Substitutions in a nanobody designed against a response regulator

The target was a response regulator from the Terrabacteria group, with a CheY-like receiver domain and a winged-helix DNA-binding domain.

Target sequence: MVKILVVEDTPSEMQLMTLYLKDNGYQVVSTDNAKDGLSMVDKEKPDIVITDVVMEGMNGFEFCRTLKKNPDTESIPVIACTSRNQDLDKLWGKKQGVDVYVTKPYSQEDIIKAVKSVSN

Starting nanobody, with both chains numbered sequentially: EVQLVESGGGLVQPGGSLTLSCAASGSRFRLFFAAWYRQAPGKKRELVAGIFGEDDTLYADSVKGRFTISRDNAKNSVYLQMNSLRAEDTAVYYCAVGLQSKSSRYHWGQGTLVTVSS

Backbone model:
């Protein structure tokens, strides 16, 4: 069973993401900040990370960069799911190692397509 | 509301140097990224350099090795060190910032003119 870590600081967005993923057979572990997300990657060993970008403290791009710099976690695909939709935002995401960029608002089809695109 | 004030432009000879400054002020904000753009006469505005976080940087190929972007978070300021200036660097230079917010709107300064001529 594919385990997905969701990092999202907005409760209603977390609920929506969790619903979509569980309805499609994914195991979900979640947290509301990137620093706890780093600890959970070590403990939970998720197959995929989905993260918001704009968060207090460590933002989702910094979180992604940290995962990609560590040999133990660099292979974990990172999906950014965010309301930031300008070309420079996407360029920065790519530079930080984001594998797939999903803009809010998104459909269930949008997020499941993103998850499948980084799965084998 | 964020206000940006650029300074440091002027007339300089080829091979010379200038430092551009951009001071960001306003009520409660945090910068997500900062960038310098330029617009030469008759041309479209183009990205020159960008900085994310403390030291993650991007440069246009035409300025690599000659220009350095930096920021001072304590002063909410962004700098562009321009060395080995060429006539083709003549342009109005604009500071742009994205705020750490759900909005992806860029905030722009008024521009500062750099003229490279003998």

All structures and outcomes here were computed rather than measured, with each substitution's effect inferred from a prediction of the interface.

After S101Y, in the binder's CDR3, predicted binding deteriorated. Ser101 had made a backbone hydrogen bond to the target's Arg84, whereas the tyrosine variant could not be placed reliably. A backbone bond needs no particular side chain, so the ring's bulk may have been the difficulty.

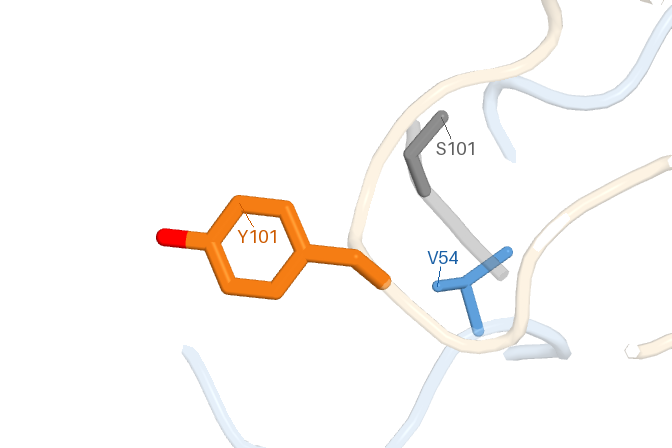
S101Y is shown with the old side chain in gray, the new one in orange and the target's Val54 in blue. Only one of the repeated predictions is pictured each time, with dashes for its possible hydrogen bonds; the description keeps to bonds found in a majority of the models.

With S101N, the modelled interface was plausibly as stable as before. Asn101 only grazed the target's Val54 and Arg84, suggesting that a modest polar side chain fitted here without adding much. The starting design remained the incumbent.

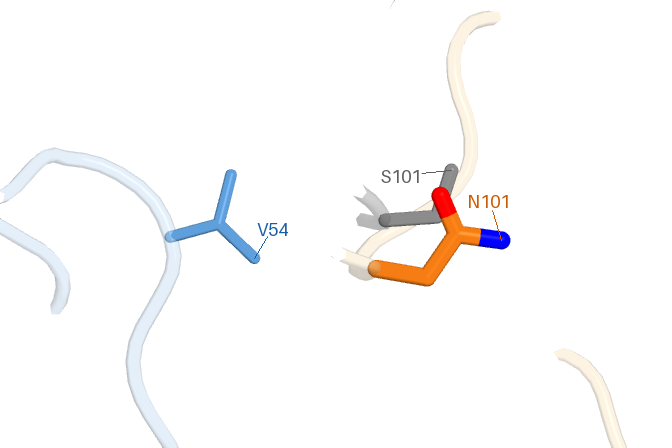
S101N is shown beside the target's Val54.

The F33E mutant, altered in CDR1, was expected to bind about as well as the incumbent and was not kept. Phe33 had rested against the target's Leu88 and Trp92. Glu33 instead formed a salt bridge with target Arg84 and a hydrogen bond to Trp92. These gains may have been offset by the like charge of nearby target Asp89 and by contacts lost elsewhere.

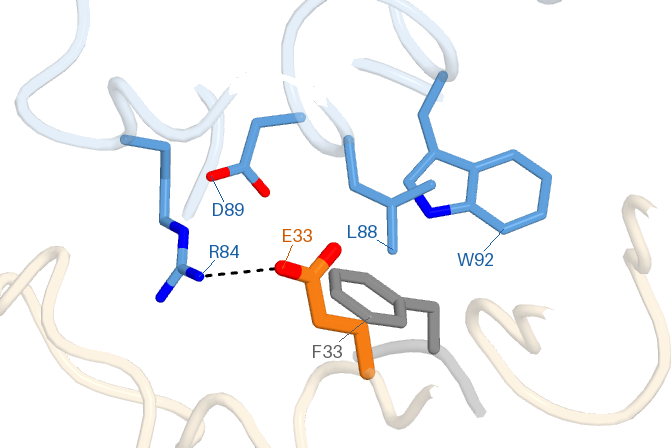
F33E is shown with the target's Arg84, Leu88, Asp89 and Trp92.

G50Y, in CDR2, gave a worse predicted binder. Gly50 had lain just within reach of the target's Trp92, and with tyrosine no dependable pose emerged. There may have been too little room for a ring where glycine had no side chain.

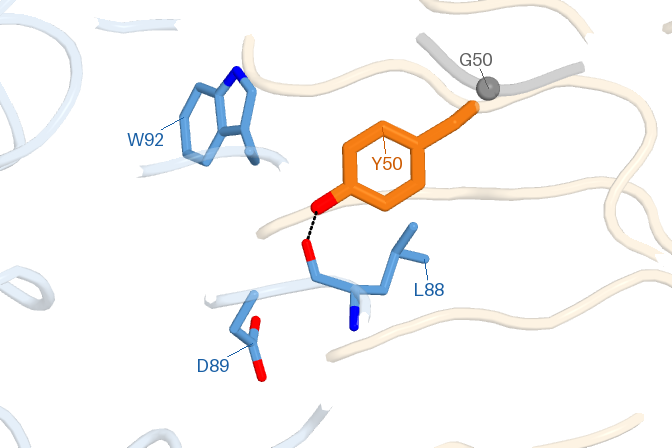
G50Y is shown with the target's Leu88, Asp89 and Trp92.

Predicted binding after S104Y deteriorated sharply. In CDR3, Ser104 had nestled against the target's Arg84 and hydrogen-bonded to its Asn85. The variant's placement was uncertain, but tyrosine carries its hydroxyl much farther from the backbone and probably could not reproduce that close fit.

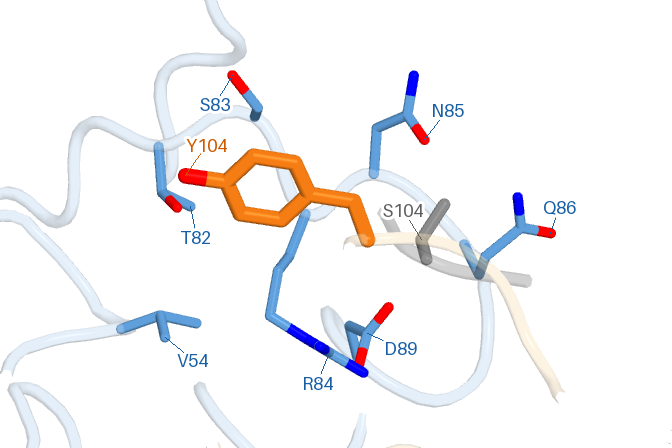
S104Y is shown among target residues including Ser83, Arg84, Asn85 and Gln86.

The modelled interface after F33K was plausibly far less stable. The binder's Phe33 had covered target Leu88 and Trp92, and the lysine variant found no convincing pose. Since glutamate had been tolerated, losing the ring seemed an insufficient explanation, and a positive charge near the target's Arg84 may have contributed.

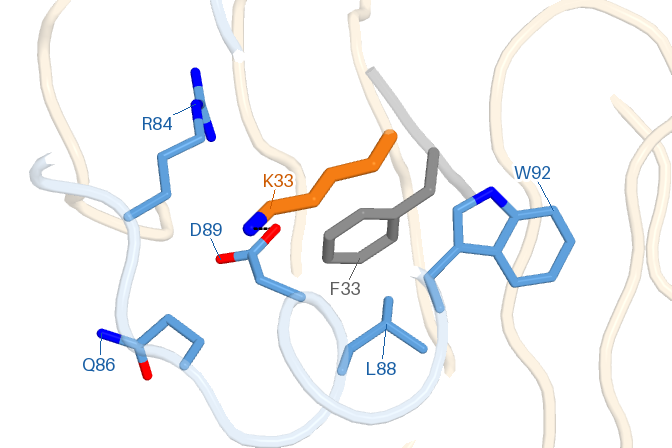
F33K is shown with the target's Arg84, Gln86, Leu88, Asp89 and Trp92.

The L58P mutant was expected to bind far less avidly than the incumbent. Leu58, in CDR2, had lain against Leu91, Trp92 and Lys95 on a target helix. The variant could not be positioned with confidence, perhaps because proline both shortens the side chain's reach and constrains the backbone.

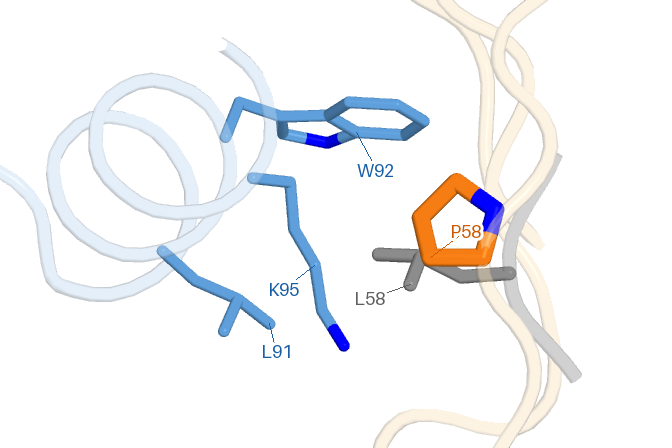
L58P is shown with the target's Leu91, Trp92 and Lys95.

L58I brought no real change in predicted binding. Ile58 met the same target residues as leucine, Leu91, Trp92 and Lys95, so a hydrophobic side chain of equal size apparently served despite different branching. The incumbent kept its leucine.

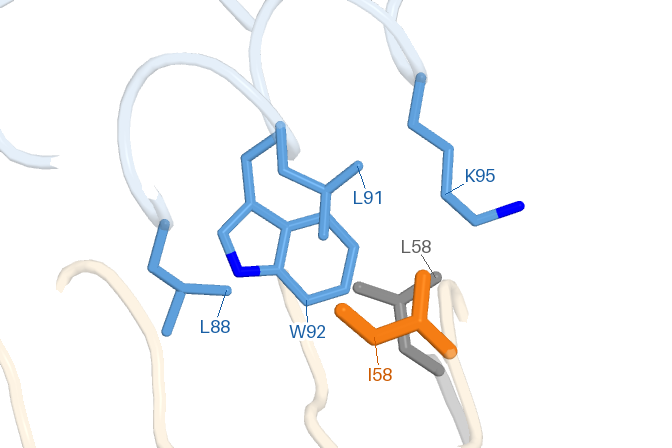
L58I is shown with the target's Leu88, Leu91, Trp92 and Lys95.

After F32W, in CDR1, predicted binding remained comparable. Phe32 had sat among the target's Val53, Asn59, Phe61 and Arg84. Trp32 retained those neighbours, reached target Val54 and hydrogen-bonded to target Asp89, while the binder's Phe52 lost contact with target Glu62. The added contacts brought no net benefit, and the substitution was not carried forward.

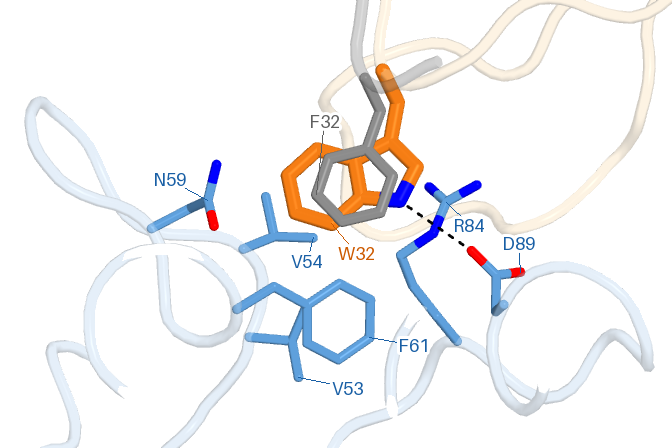
F32W is shown with the target's Val53, Val54, Asn59, Phe61, Arg84 and Asp89.

With F52S, in CDR2, the modelled interface was plausibly more stable, and this variant became the incumbent. Phe52 had touched the target's Phe61, Glu62 and Trp92, of which serine kept only Trp92. Elsewhere, the binder's Tyr106 gained a hydrogen bond to target Asp89, and binder Glu54 settled against target Glu62 despite their like charges. Binder Asp56 lost its salt bridge to target Lys95 and its hydrogen bond to target Gln96. These mixed changes did not clearly explain the gain, though removing the ring may have let the loops sit more comfortably.

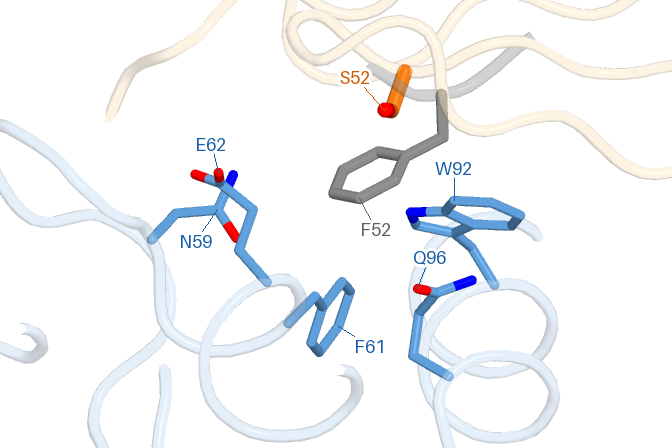
F52S is shown with the target's Asn59, Phe61, Glu62, Trp92 and Gln96.

The Q100Y mutant was expected to bind more avidly than the incumbent and replaced it, carrying F52S along. In the F52S design, Gln100 of CDR3 had only brushed the target's Val54, Met55 and Asn59. Tyr100 lay against Val54 and Asn59 and hydrogen-bonded to the Met55 backbone, while the binder's Phe32 also gained contact with Val54. Tyrosine probably suited this target loop by offering both a broad surface and hydrogen bonding.

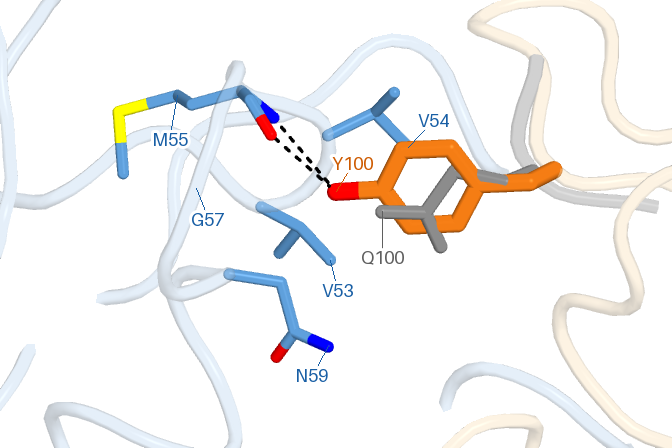
Q100Y is shown with the target's Val53, Val54, Met55, Gly57 and Asn59.

S104T made a worse predicted binder than the new incumbent. Thr104 still leaned on the target's Arg84 but lacked serine's hydrogen bond to target Asn85, and the binder's Lys102 lost its bond to the backbone of target Val54. Even an added methyl group seemed enough to disturb this stretch of CDR3.

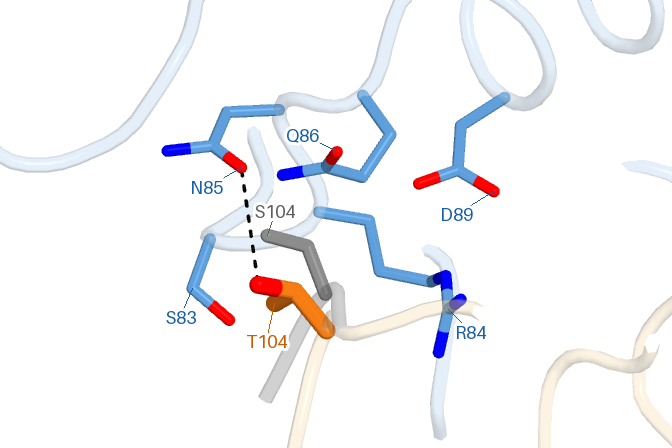
S104T is shown with the target's Ser83, Arg84, Asn85, Gln86 and Asp89.

Predicted binding after K102N deteriorated greatly. The binder's Lys102 had formed salt bridges with the target's Asp9 and Asp52, along with hydrogen bonds to its Val54 and Ser83. Asparagine is shorter and neutral, and the variant had no trustworthy pose, suggesting that a positive charge reaching this acidic pair helped anchor CDR3.

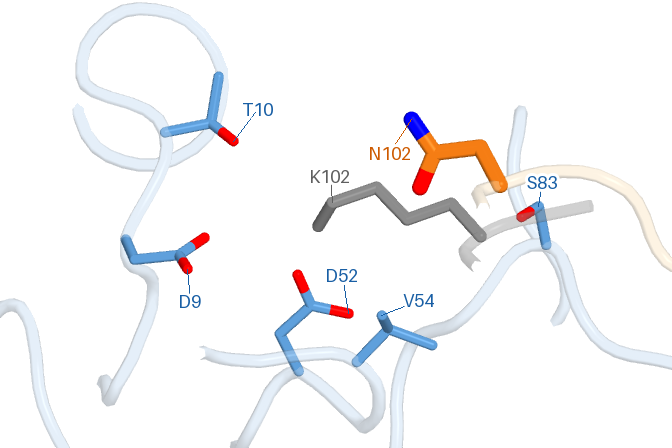
K102N is shown with the target's Asp9, Thr10, Asp52, Val54 and Ser83.

After A35W, the modelled interface was plausibly much less stable. Ala35, in CDR1, had made only glancing contact with the target's Leu88, and the tryptophan variant could not be placed reliably. Light contact need not mean spare room, and the large ring may have crowded the target or the binder itself.

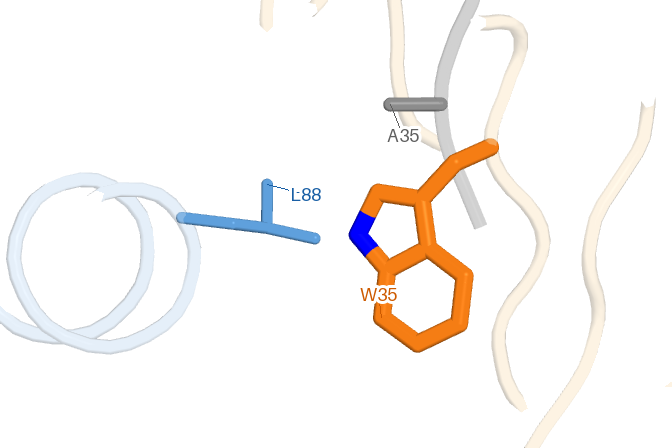
A35W is shown beside the target's Leu88.

The F32E mutant was expected to bind far less avidly than the incumbent. The binder's Phe32 had been seated against target Val53, Val54, Phe61 and Arg84, and glutamate left the complex poorly defined. As tryptophan had been tolerated, this largely nonpolar patch probably preferred a ring to a carboxylate, which is costly to take out of water.

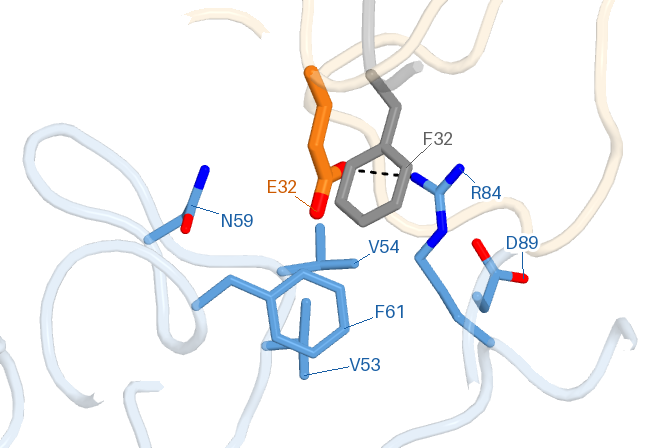
F32E is shown with the target's Val53, Val54, Asn59, Phe61, Arg84 and Asp89.

L58V gave a far worse predicted binder. In the incumbent, Leu58 rested on the target's Trp92, while Val58 touched both Trp92 and target Lys95. The contacts therefore did not explain the loss. Side-chain size may have mattered, although isoleucine had been tested only in the starting design.

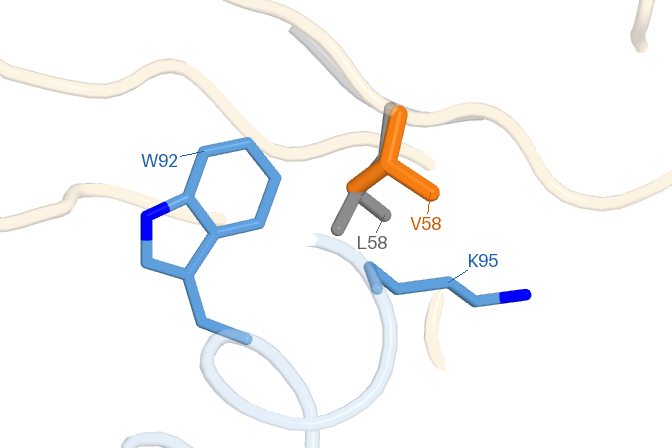
L58V is shown with the target's Trp92 and Lys95.

After F33D, predicted binding deteriorated severely, and the pose shifted. Instead of covering target Leu88 and Trp92, Asp33 hydrogen-bonded to target Asn59 and lay near the like charge of target Glu62. The binder's Phe32 left the target's Val53, Val54 and Phe61, and binder Tyr100 moved onto part of that patch. Aspartate may have been too short for the salt bridge that glutamate made with target Arg84, though the two were tested in different incumbents.

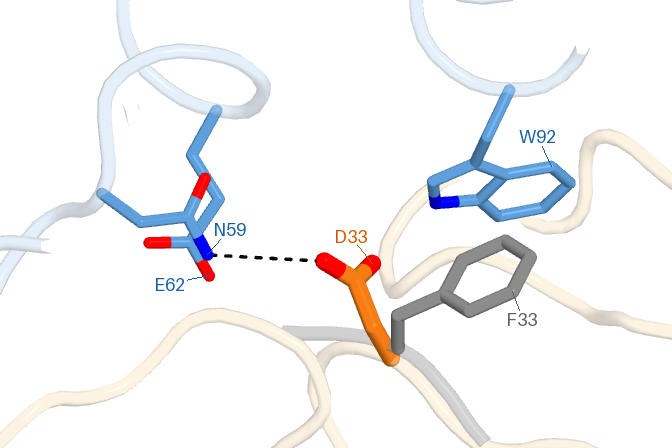
F33D is shown with the target's Asn59, Glu62 and Trp92, with the old binder laid onto the new pose.

With F33V, the modelled interface was plausibly as stable as before, and the incumbent stayed. Val33 preserved contact with the target's Leu88 and Trp92, suggesting that a smaller hydrophobic group sufficed. Among other adjustments, the binder's Asp56 traded contact with target Trp92 for polar bonds to target Lys95 and Gln96.

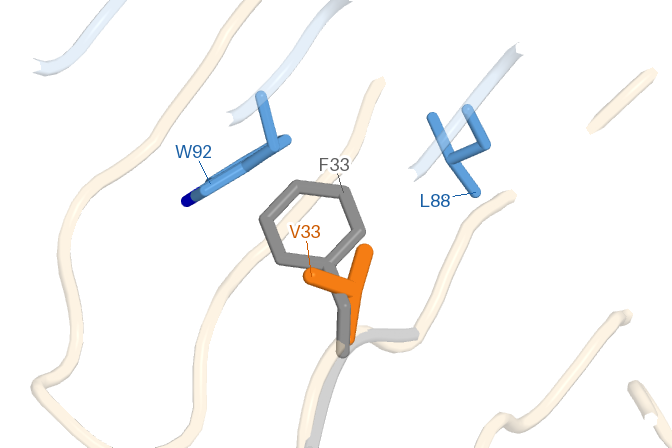
F33V is shown with the target's Leu88 and Trp92.

The best design overall carried F52S and Q100Y. It was predicted to bind far better than the starting nanobody, with moderate confidence in its modelled interface.

Final sequence: EVQLVESGGGLVQPGGSLTLSCAASGSRFRLFFAAWYRQAPGKKRELVAGISGEDDTLYADSVKGRFTISRDNAKNSVYLQMNSLRAEDTAVYYCAVGLYSKSSRYHWGQGTLVTVSS

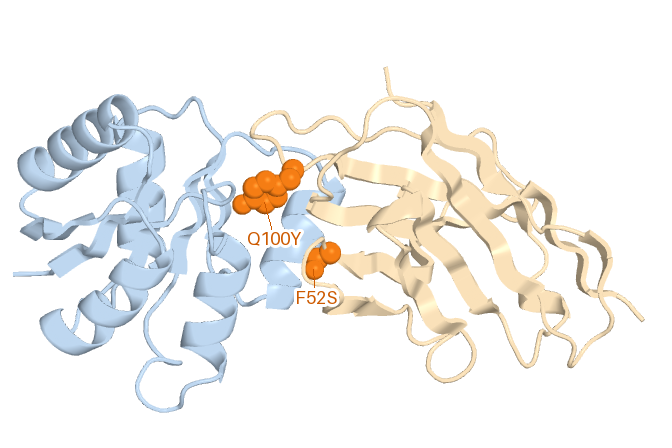
The final complex is shown with the target in pale blue, the binder in pale orange and the F52S and Q100Y side chains as orange spheres.

Against this target, the predictions favored a CDR3 with a long, positive side chain at 102 for the target's Asp9 and Asp52, tyrosine at 100 along its Val54 loop, and serine at 104 beside its Asn85. Backbone bonds from binder positions 99, 101 and 103 held target Arg84, and binder Tyr106, never varied, lay against target Gln86, Leu88 and Asp89. Elsewhere on the binder, the predictions favored an aromatic residue at 32 for the patch around target Val53 and Phe61. Around target Trp92, they favored serine over phenylalanine at 52 and accepted leucine or isoleucine at 58 and phenylalanine, valine or glutamate at 33. They disfavored large rings at binder positions 35, 50, 101 and 104, even threonine at 104, asparagine at 102, glutamate at 32, lysine or aspartate at 33, and proline or valine at 58.